Interviewer: The target is a Streptococcus HicB family antitoxin from a type II toxin-antitoxin system: MKKHYPAIISYDNEDKRYYADFPDFKGSVFTDGETYEEILTRAESVLKLMVLEYLETGRELPEPEFSNKAQDGETVVSVGVWLTPLQDKAAQQIVRKNTSLPRWLATEAADAGYNFSEVLRFALLEKLGYSLQEGQYHKAEPAKVNK

The starting nanobody, numbered sequentially along its chain, is: QVQLVESGGGLVQAGDSLRLSCAASGRTSSLRAMAWFRQAPGKEREFVAAITLRRGSTYYADSVRGRFTISKDNAKNTVNLRMNSLKSEDTAIYYCAAVGRLFFVKLDDEDFYNYWGQGTQVTVSS

Here is the predicted structure of the unmutated complex.
Amino acid sequence: MKKHYPAIISYDNEDKRYYADFPDFKGSVFTDGETYEEILTRAESVLKLMVLEYLETGRELPEPEFSNKAQDGETVVSVGVWLTPLQDKAAQQIVRKNTSLPRWLATEAADAGYNFSEVLRFALLEKLGYSLQEGQYHKAEPAKVNK
Amino acid sequence: QVQLVESGGGLVQAGDSLRLSCAASGRTSSLRAMAWFRQAPGKEREFVAAITLRRGSTYYADSVRGRFTISKDNAKNTVNLRMNSLKSEDTAIYYCAAVGRLFFVKLDDEDFYNYWGQGTQVTVSS
């Protein structure tokens, strides 16, 4: 499920930066950037972080209110967030998958003390182009799968 | 550096009104938000109200919503807290706080604020 929230975008001529505010989130979340493209990217990231915090703490997400009016010189943009991946991340769900290995491989890996589930998880994340930093998965660059 | 100086505290009776002011000086152009926190004797410091300096959006703790009003005066680099219908439970040291540029800010979380005043005492007698 994808959910959208309005972000109020403004530009401050004094410090030459764009600002984004999310009025639906009480306790207010805001960020800034040097360019319009940067502020849009940051707004997406900030929305993900705030939604994740709500889900991790069991708080109900606020309902978006798009009728909120921007002040003069402000622009309202709709920022989307995919809830299902964040709900899974917040719950840290583990799914069991049956798999088969050649006997010699399973024996050698077990003798070496590997945890099969951890090795599989790490290998899949790497193949999909993810790396883990500070508890978050980042898609660093497209992985090239060699045979 | 930013310095914050609170003023307007004092002794009042329950039901009275009081106005606190916080003057910011120094490199104030980088400030993004200002807030009031308070600490009663023997209690942890708690959020009272916040205002964003660019857009002027306001946020209040539930215990003060409808009684307190935060406002800004851009010309004087000040933030004011008008406190109406004061109760004895409002007795506390009130601290002004400010935050500069961060990736994102939770306005009701004291850990996000970089600059703090020394506080002003508000005492509400019954």

Designer: All structures and outcomes here are computed, not measured, and real binding may differ.

Interviewer: The first step is T52W in CDR2, where Thr52 makes no steady target contact. Does the nanobody bind worse afterward?

Designer: No, it is predicted to bind about the same. Trp52 rests against the target's Tyr19, Asp21 and Phe30, but the pose shifts and binder Leu107 stops packing against target Gly27, so gains and losses may cancel. The starting design remains the running best.

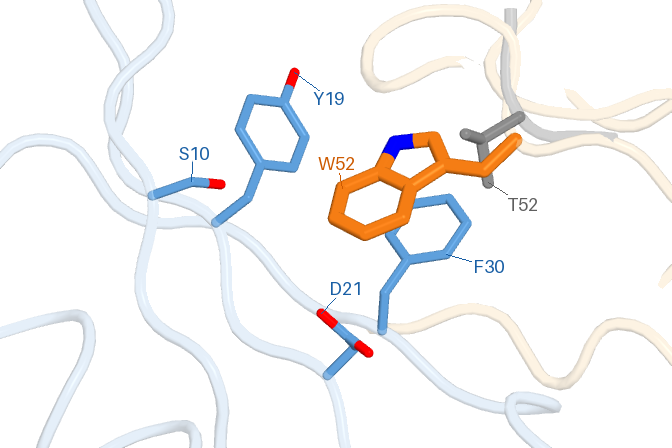
T52W near target Tyr19, Asp21 and Phe30, with the old side chain gray, the new one orange and target residues blue. The close-ups each come from a single predicted structure, whose polar contacts are dashed; a bond that most other predictions lack is treated as absent in the text.

Interviewer: In CDR3, Lys106 forms a salt bridge with target Glu53. If K106L is the only difference, does binding stay the same?

Designer: No, predicted binding increases, and K106L is carried forward. Leu106 lies against the target's Met50, Glu53 and Tyr54. The pose shifts, and binder Val105 and Leu107 gain backbone hydrogen bonds to target Ser28 and Lys26, respectively. This largely nonpolar patch probably suits leucine better than a charged side chain.

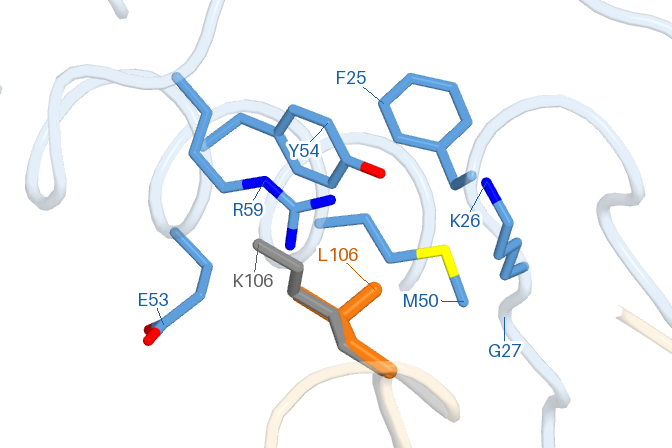
K106L beside target Met50, Glu53 and Tyr54.

Interviewer: Tyr59 in CDR2 leans on target Pro23 and Lys26. Gain, loss or no change from Y59K?

Designer: A large predicted loss. Lys59 only grazes target Lys26, and in the shifted pose binder Leu107 and Asp108 also lose contacts with it. The ring likely gives that lysine a surface to lie on, whereas another positive charge may repel it.

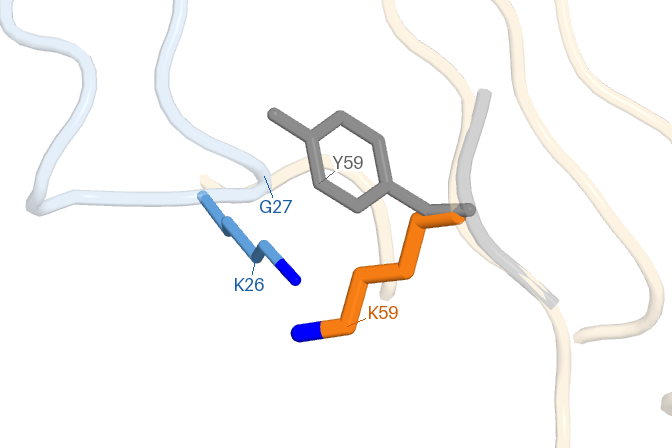
Y59K near target Lys26 and Gly27.

Interviewer: Phe104 in CDR3 covers Val46, Leu49 and Met50 on a target helix. Is the binder worse after F104E than the running best?

Designer: Yes, far worse in the prediction. Of that patch, Glu104 keeps only Leu49. A carboxylate is costly to take out of water, and these hydrophobic residues presumably offer nothing in return.

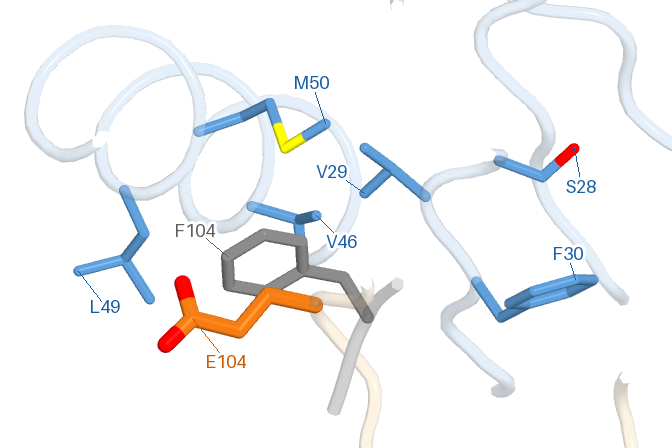
F104E facing target Val46, Leu49 and Met50.

Interviewer: Leu102 in CDR3 just brushes target Phe30. With L102A alone, would binding remain the same?

Designer: No, it is expected to increase, so L102A joins K106L in the running best. Ala102 brushes the same residue, and the contacts don't explain the gain.

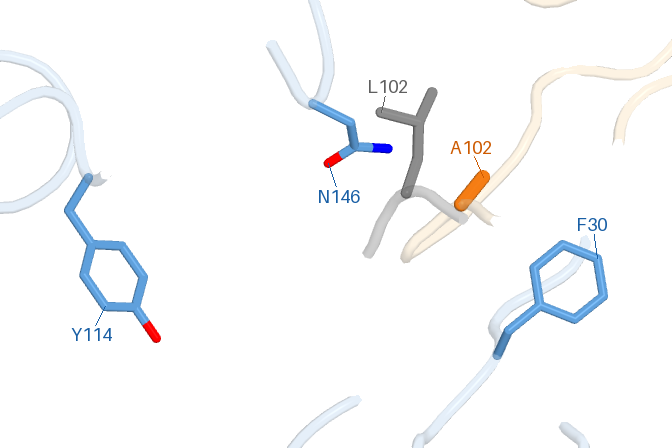
L102A near target Phe30.

Interviewer: Next is L53W/R54K/F104Y/D109N. In CDR2, Leu53 has no steady contact, while Arg54 pairs with target Asp12, Glu14 and Asp15 and touches Tyr19. In CDR3, Phe104 covers the helix patch and Asp109 sits near target Glu53. Gain, loss or no change?

Designer: A predicted gain, and all four mutations are kept. Trp53 finds no steady partner, Lys54 retains target Asp12, Asp15 and Tyr19, and Tyr104 covers the same patch. Asn109 hydrogen-bonds to target Glu53. Relieving repulsion between two acids may help, but this step cannot assign credit to any one mutation.

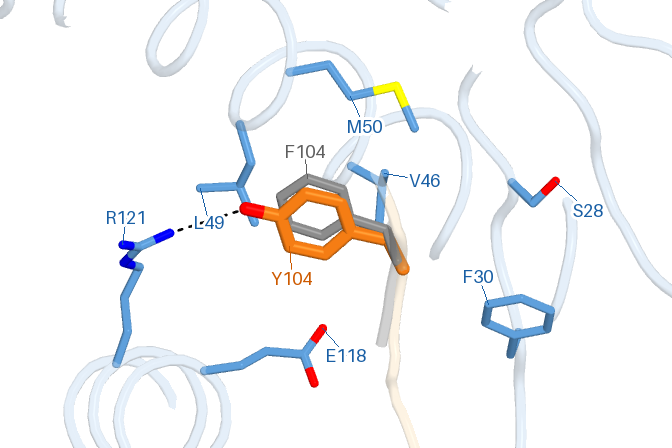
F104Y against target Val46, Leu49 and Met50.

Interviewer: Phe112 in CDR3 hardly reaches target Glu53. Does F112L make a worse binder?

Designer: Yes, it is predicted to bind worse. Leu112 only skims target Glu53 and Asn115, and binder Leu106 even gains contact with target Phe25. These contacts leave the loss unexplained, though the aromatic ring might support the loop's shape.

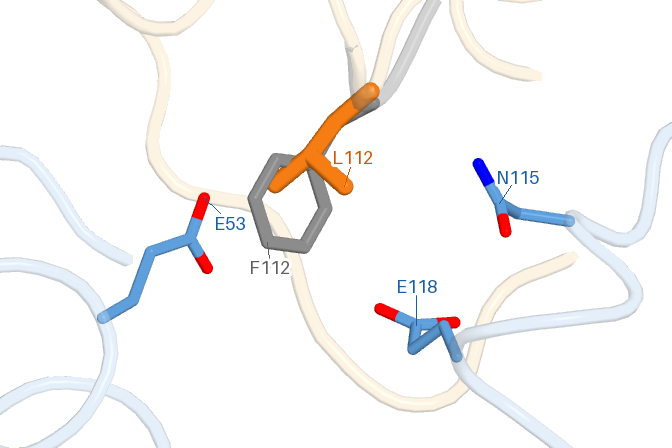
F112L near target Glu53 and Asn115.

Interviewer: Asp108 in CDR3 rests on target Lys26 and forms a salt bridge with target Arg59. If only D108G changes, does binding hold steady?

Designer: No, computed binding drops sharply. Gly108 loses the salt bridge and scarcely meets the lysine. The missing charge pair probably matters, and glycine may also loosen the loop beside its backbone pairing with the target.

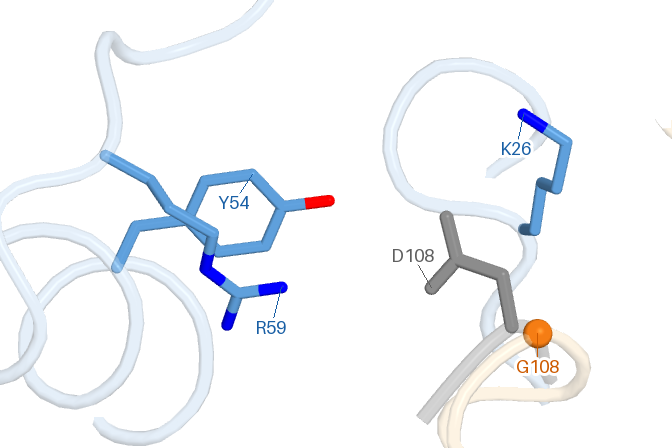
D108G near target Lys26 and Arg59.

Interviewer: Arg55 in CDR2 touches the target's Ile8, pairs with its Asp21 and Glu74, and hydrogen-bonds to its Lys69 backbone. Is R55W a gain, a loss or neither?

Designer: A large loss in the model. Trp55 settles against target Tyr19 and Asp21 without those polar bonds, and binder Leu107 loses its hold on target Lys26. This acidic site seems to need a long, positive side chain, which aromatic bulk cannot replace.

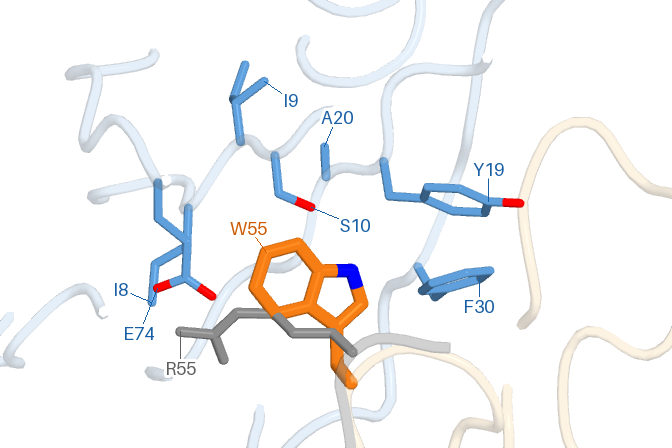
R55W among target Ile8, Tyr19 and Glu74.

Interviewer: Asn114 in CDR3 has no consistent target partner. Is binding worse after N114D?

Designer: No, it is predicted to be about the same. The pose shifts, but Asp114 also finds no partner, which may be why the charge matters little. The running best keeps asparagine.

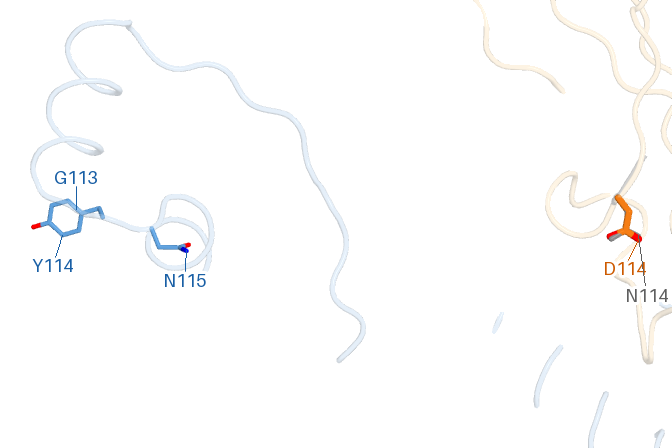
N114D with target Gly113, Tyr114 and Asn115.

Interviewer: Consider K54R/F103R/Y104F/L106N. In CDR2, Lys54 engages target Asp12, Asp15 and Tyr19. In CDR3, Phe103 bonds to the backbone of target Phe30 and lies against target Arg42, while Tyr104 and Leu106 cover the helix. Would binding remain the same?

Designer: No, predicted binding falls steeply, and the pose shifts. Arg54 keeps only target Asp12, and Phe104 meets target Val29, Val46 and Leu49. Arg103 trades its backbone bond for one to target Thr31 and brings positive charge near target Arg42. Asn106 touches target Met50 and hydrogen-bonds to Glu53 but loses Tyr54. Repulsion and reduced hydrophobic cover are plausible causes, though neither is isolated.

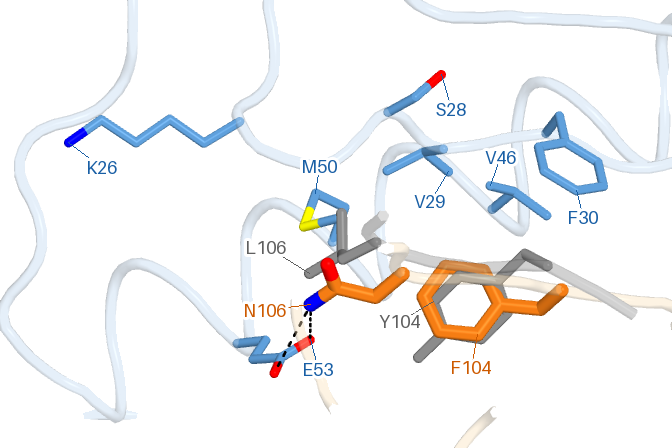
Y104F and L106N near target Val29, Val46, Met50 and Glu53.

Interviewer: Arg32 in CDR1 lies against target Phe30. Gain, loss or no change from R32K?

Designer: Essentially no predicted change, so Arg32 stays. Lys32 meets the same ring, suggesting that either long side chain can supply this contact.

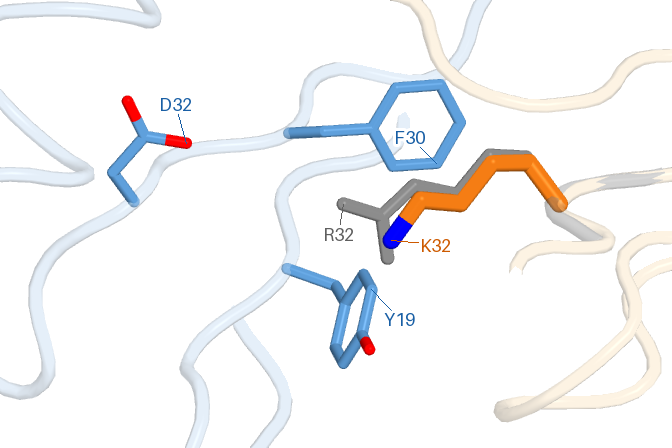
R32K beside target Phe30.

Interviewer: Back in CDR2, Lys54 pairs with target Asp12 and Asp15 and touches Tyr19. With K54R on its own, would binding remain the same?

Designer: Yes, roughly the same by prediction, and Lys54 stays. Arg54 keeps those contacts and adds a salt bridge to target Glu14. Either positive residue seems to suit this acidic stretch, so this swap probably explains little of the earlier combined steps.

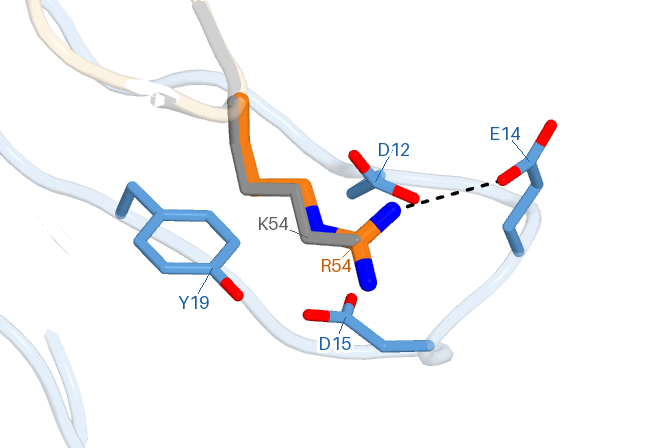
K54R near target Asp12, Glu14, Asp15 and Tyr19.

Interviewer: Arg101 in CDR3 has no stable target contact in the running best. Is the binder worse with R101Y?

Designer: No, modelled binding is about level, and the mutation is not kept. Tyr101 hydrogen-bonds to target Asp32, but that may merely replace a bond to water.

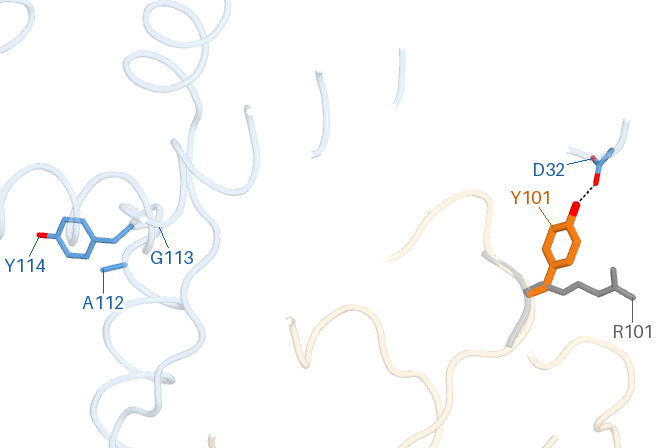
R101Y near target Asp32.

Interviewer: Leu107 in CDR3 holds target Lys26 through packing and a backbone hydrogen bond. If L107F is the sole change, is binding unchanged?

Designer: No, it is predicted to decrease. Phe107 keeps that bond and spreads onto target Gly27 and Ser28. Among other changes, binder Val105 loses its packing against Ser28, and binder Lys54 leaves target Tyr19. The larger ring may crowd its neighbors.

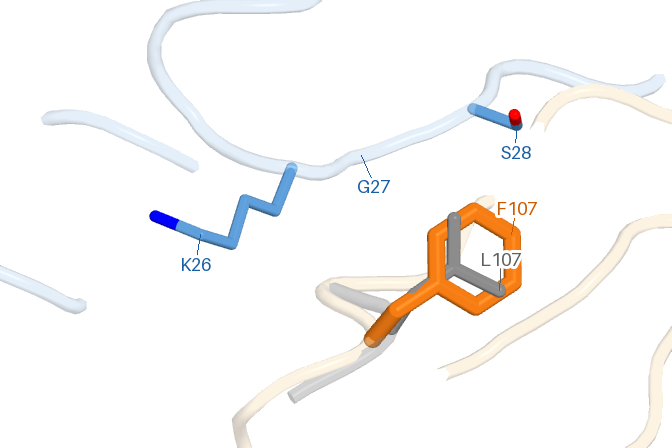
L107F along target Lys26, Gly27 and Ser28.

Interviewer: What about D108L, at the CDR3 aspartate that meets target Lys26 and Arg59: gain, loss or no change?

Designer: A predicted loss. Leu108 still rests on target Lys26 but cannot pair with Arg59. Both replacements tried here forfeit that salt bridge, which suggests it is valuable. Leucine's retained packing may be why it costs less than glycine.

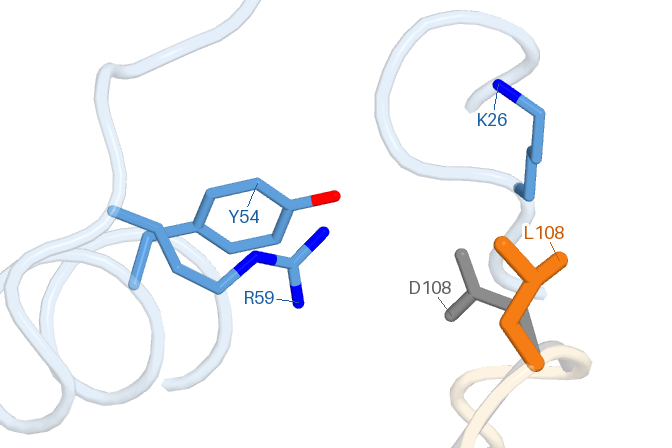
D108L near target Lys26 and Arg59.

Interviewer: Now take R32I/R101Y/F103H/V105D, across CDR1 and CDR3. Arg32 touches target Phe30, Arg101 has no steady partner, and Phe103 engages target Phe30 and Arg42. Val105 bonds to the backbone of target Ser28 and nestles against it and Phe30. Does this version bind worse?

Designer: Yes, it is predicted to be far worse. The model cannot place the binder reliably, so there are no new contacts to describe. Aspartate at 105 might disrupt the paired backbones by putting charge against an aromatic ring. R101Y alone is tolerated, but the other mutations cannot be separated.

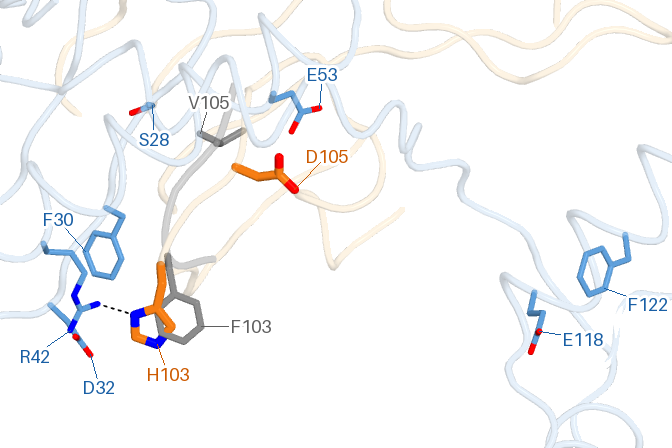
F103H and V105D with target Ser28, Phe30 and Arg42.

Interviewer: Gly100 in CDR3 makes no lasting target contact. Would G100V alone leave binding the same?

Designer: Yes, about the same in the prediction, so Gly100 stays. Val100 touches target Gly113, while binder Arg101 and Tyr104 reach target Ala112 and Glu118, respectively. These additions may be too peripheral to matter.

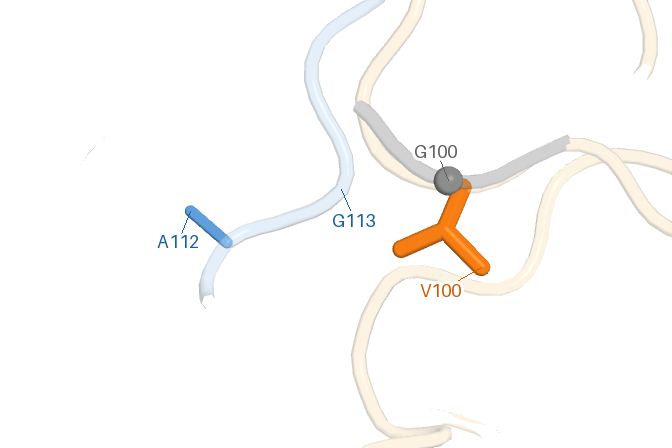
G100V beside target Ala112 and Gly113.

Interviewer: Which design comes out best overall?

Designer: The one carrying L53W/R54K/L102A/F104Y/K106L/D109N. It is predicted to bind far better than the start, with a confidently modelled interface: QVQLVESGGGLVQAGDSLRLSCAASGRTSSLRAMAWFRQAPGKEREFVAAITWKRGSTYYADSVRGRFTISKDNAKNTVNLRMNSLKSEDTAIYYCAAVGRAFYVLLDNEDFYNYWGQGTQVTVSS

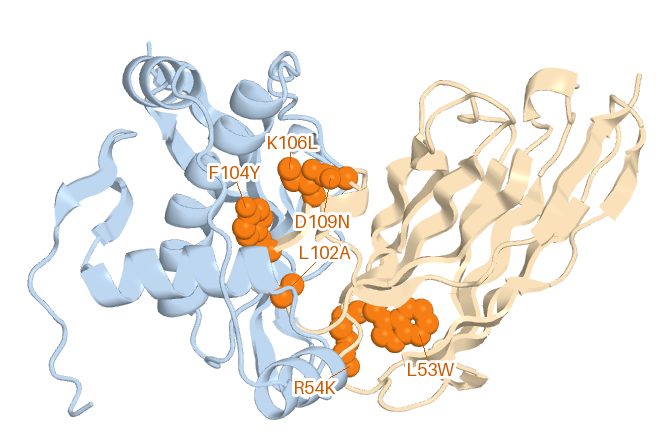
The final complex, with the target pale blue, the binder pale orange and side chains that differ from the start as orange spheres.

Interviewer: What does this target want from a binder?

Designer: The predictions favor a CDR3 whose backbone at 103, 105 and 107 pairs with target Phe30, Ser28 and Lys26, with phenylalanine, valine and leucine at those binder positions. They favor an aromatic residue at 104 and leucine at 106 over the target helix, aspartate at 108 for target Arg59, and alanine at 102. Neutral Asn109 fits beside target Glu53, though its own contribution is untested.

In CDR2, they favor lysine or arginine at 54 and arginine at 55 for the target's acidic residues, with tyrosine at 59 against target Pro23 and Lys26. They argue against glutamate at 104, lysine at 59, a larger ring at 107 and trading Phe112 for leucine. Extra contacts from 52, 100 or 101 bring no clear predicted benefit, so the priority is to preserve the backbone pairing, the hydrophobic cover and the matched charges.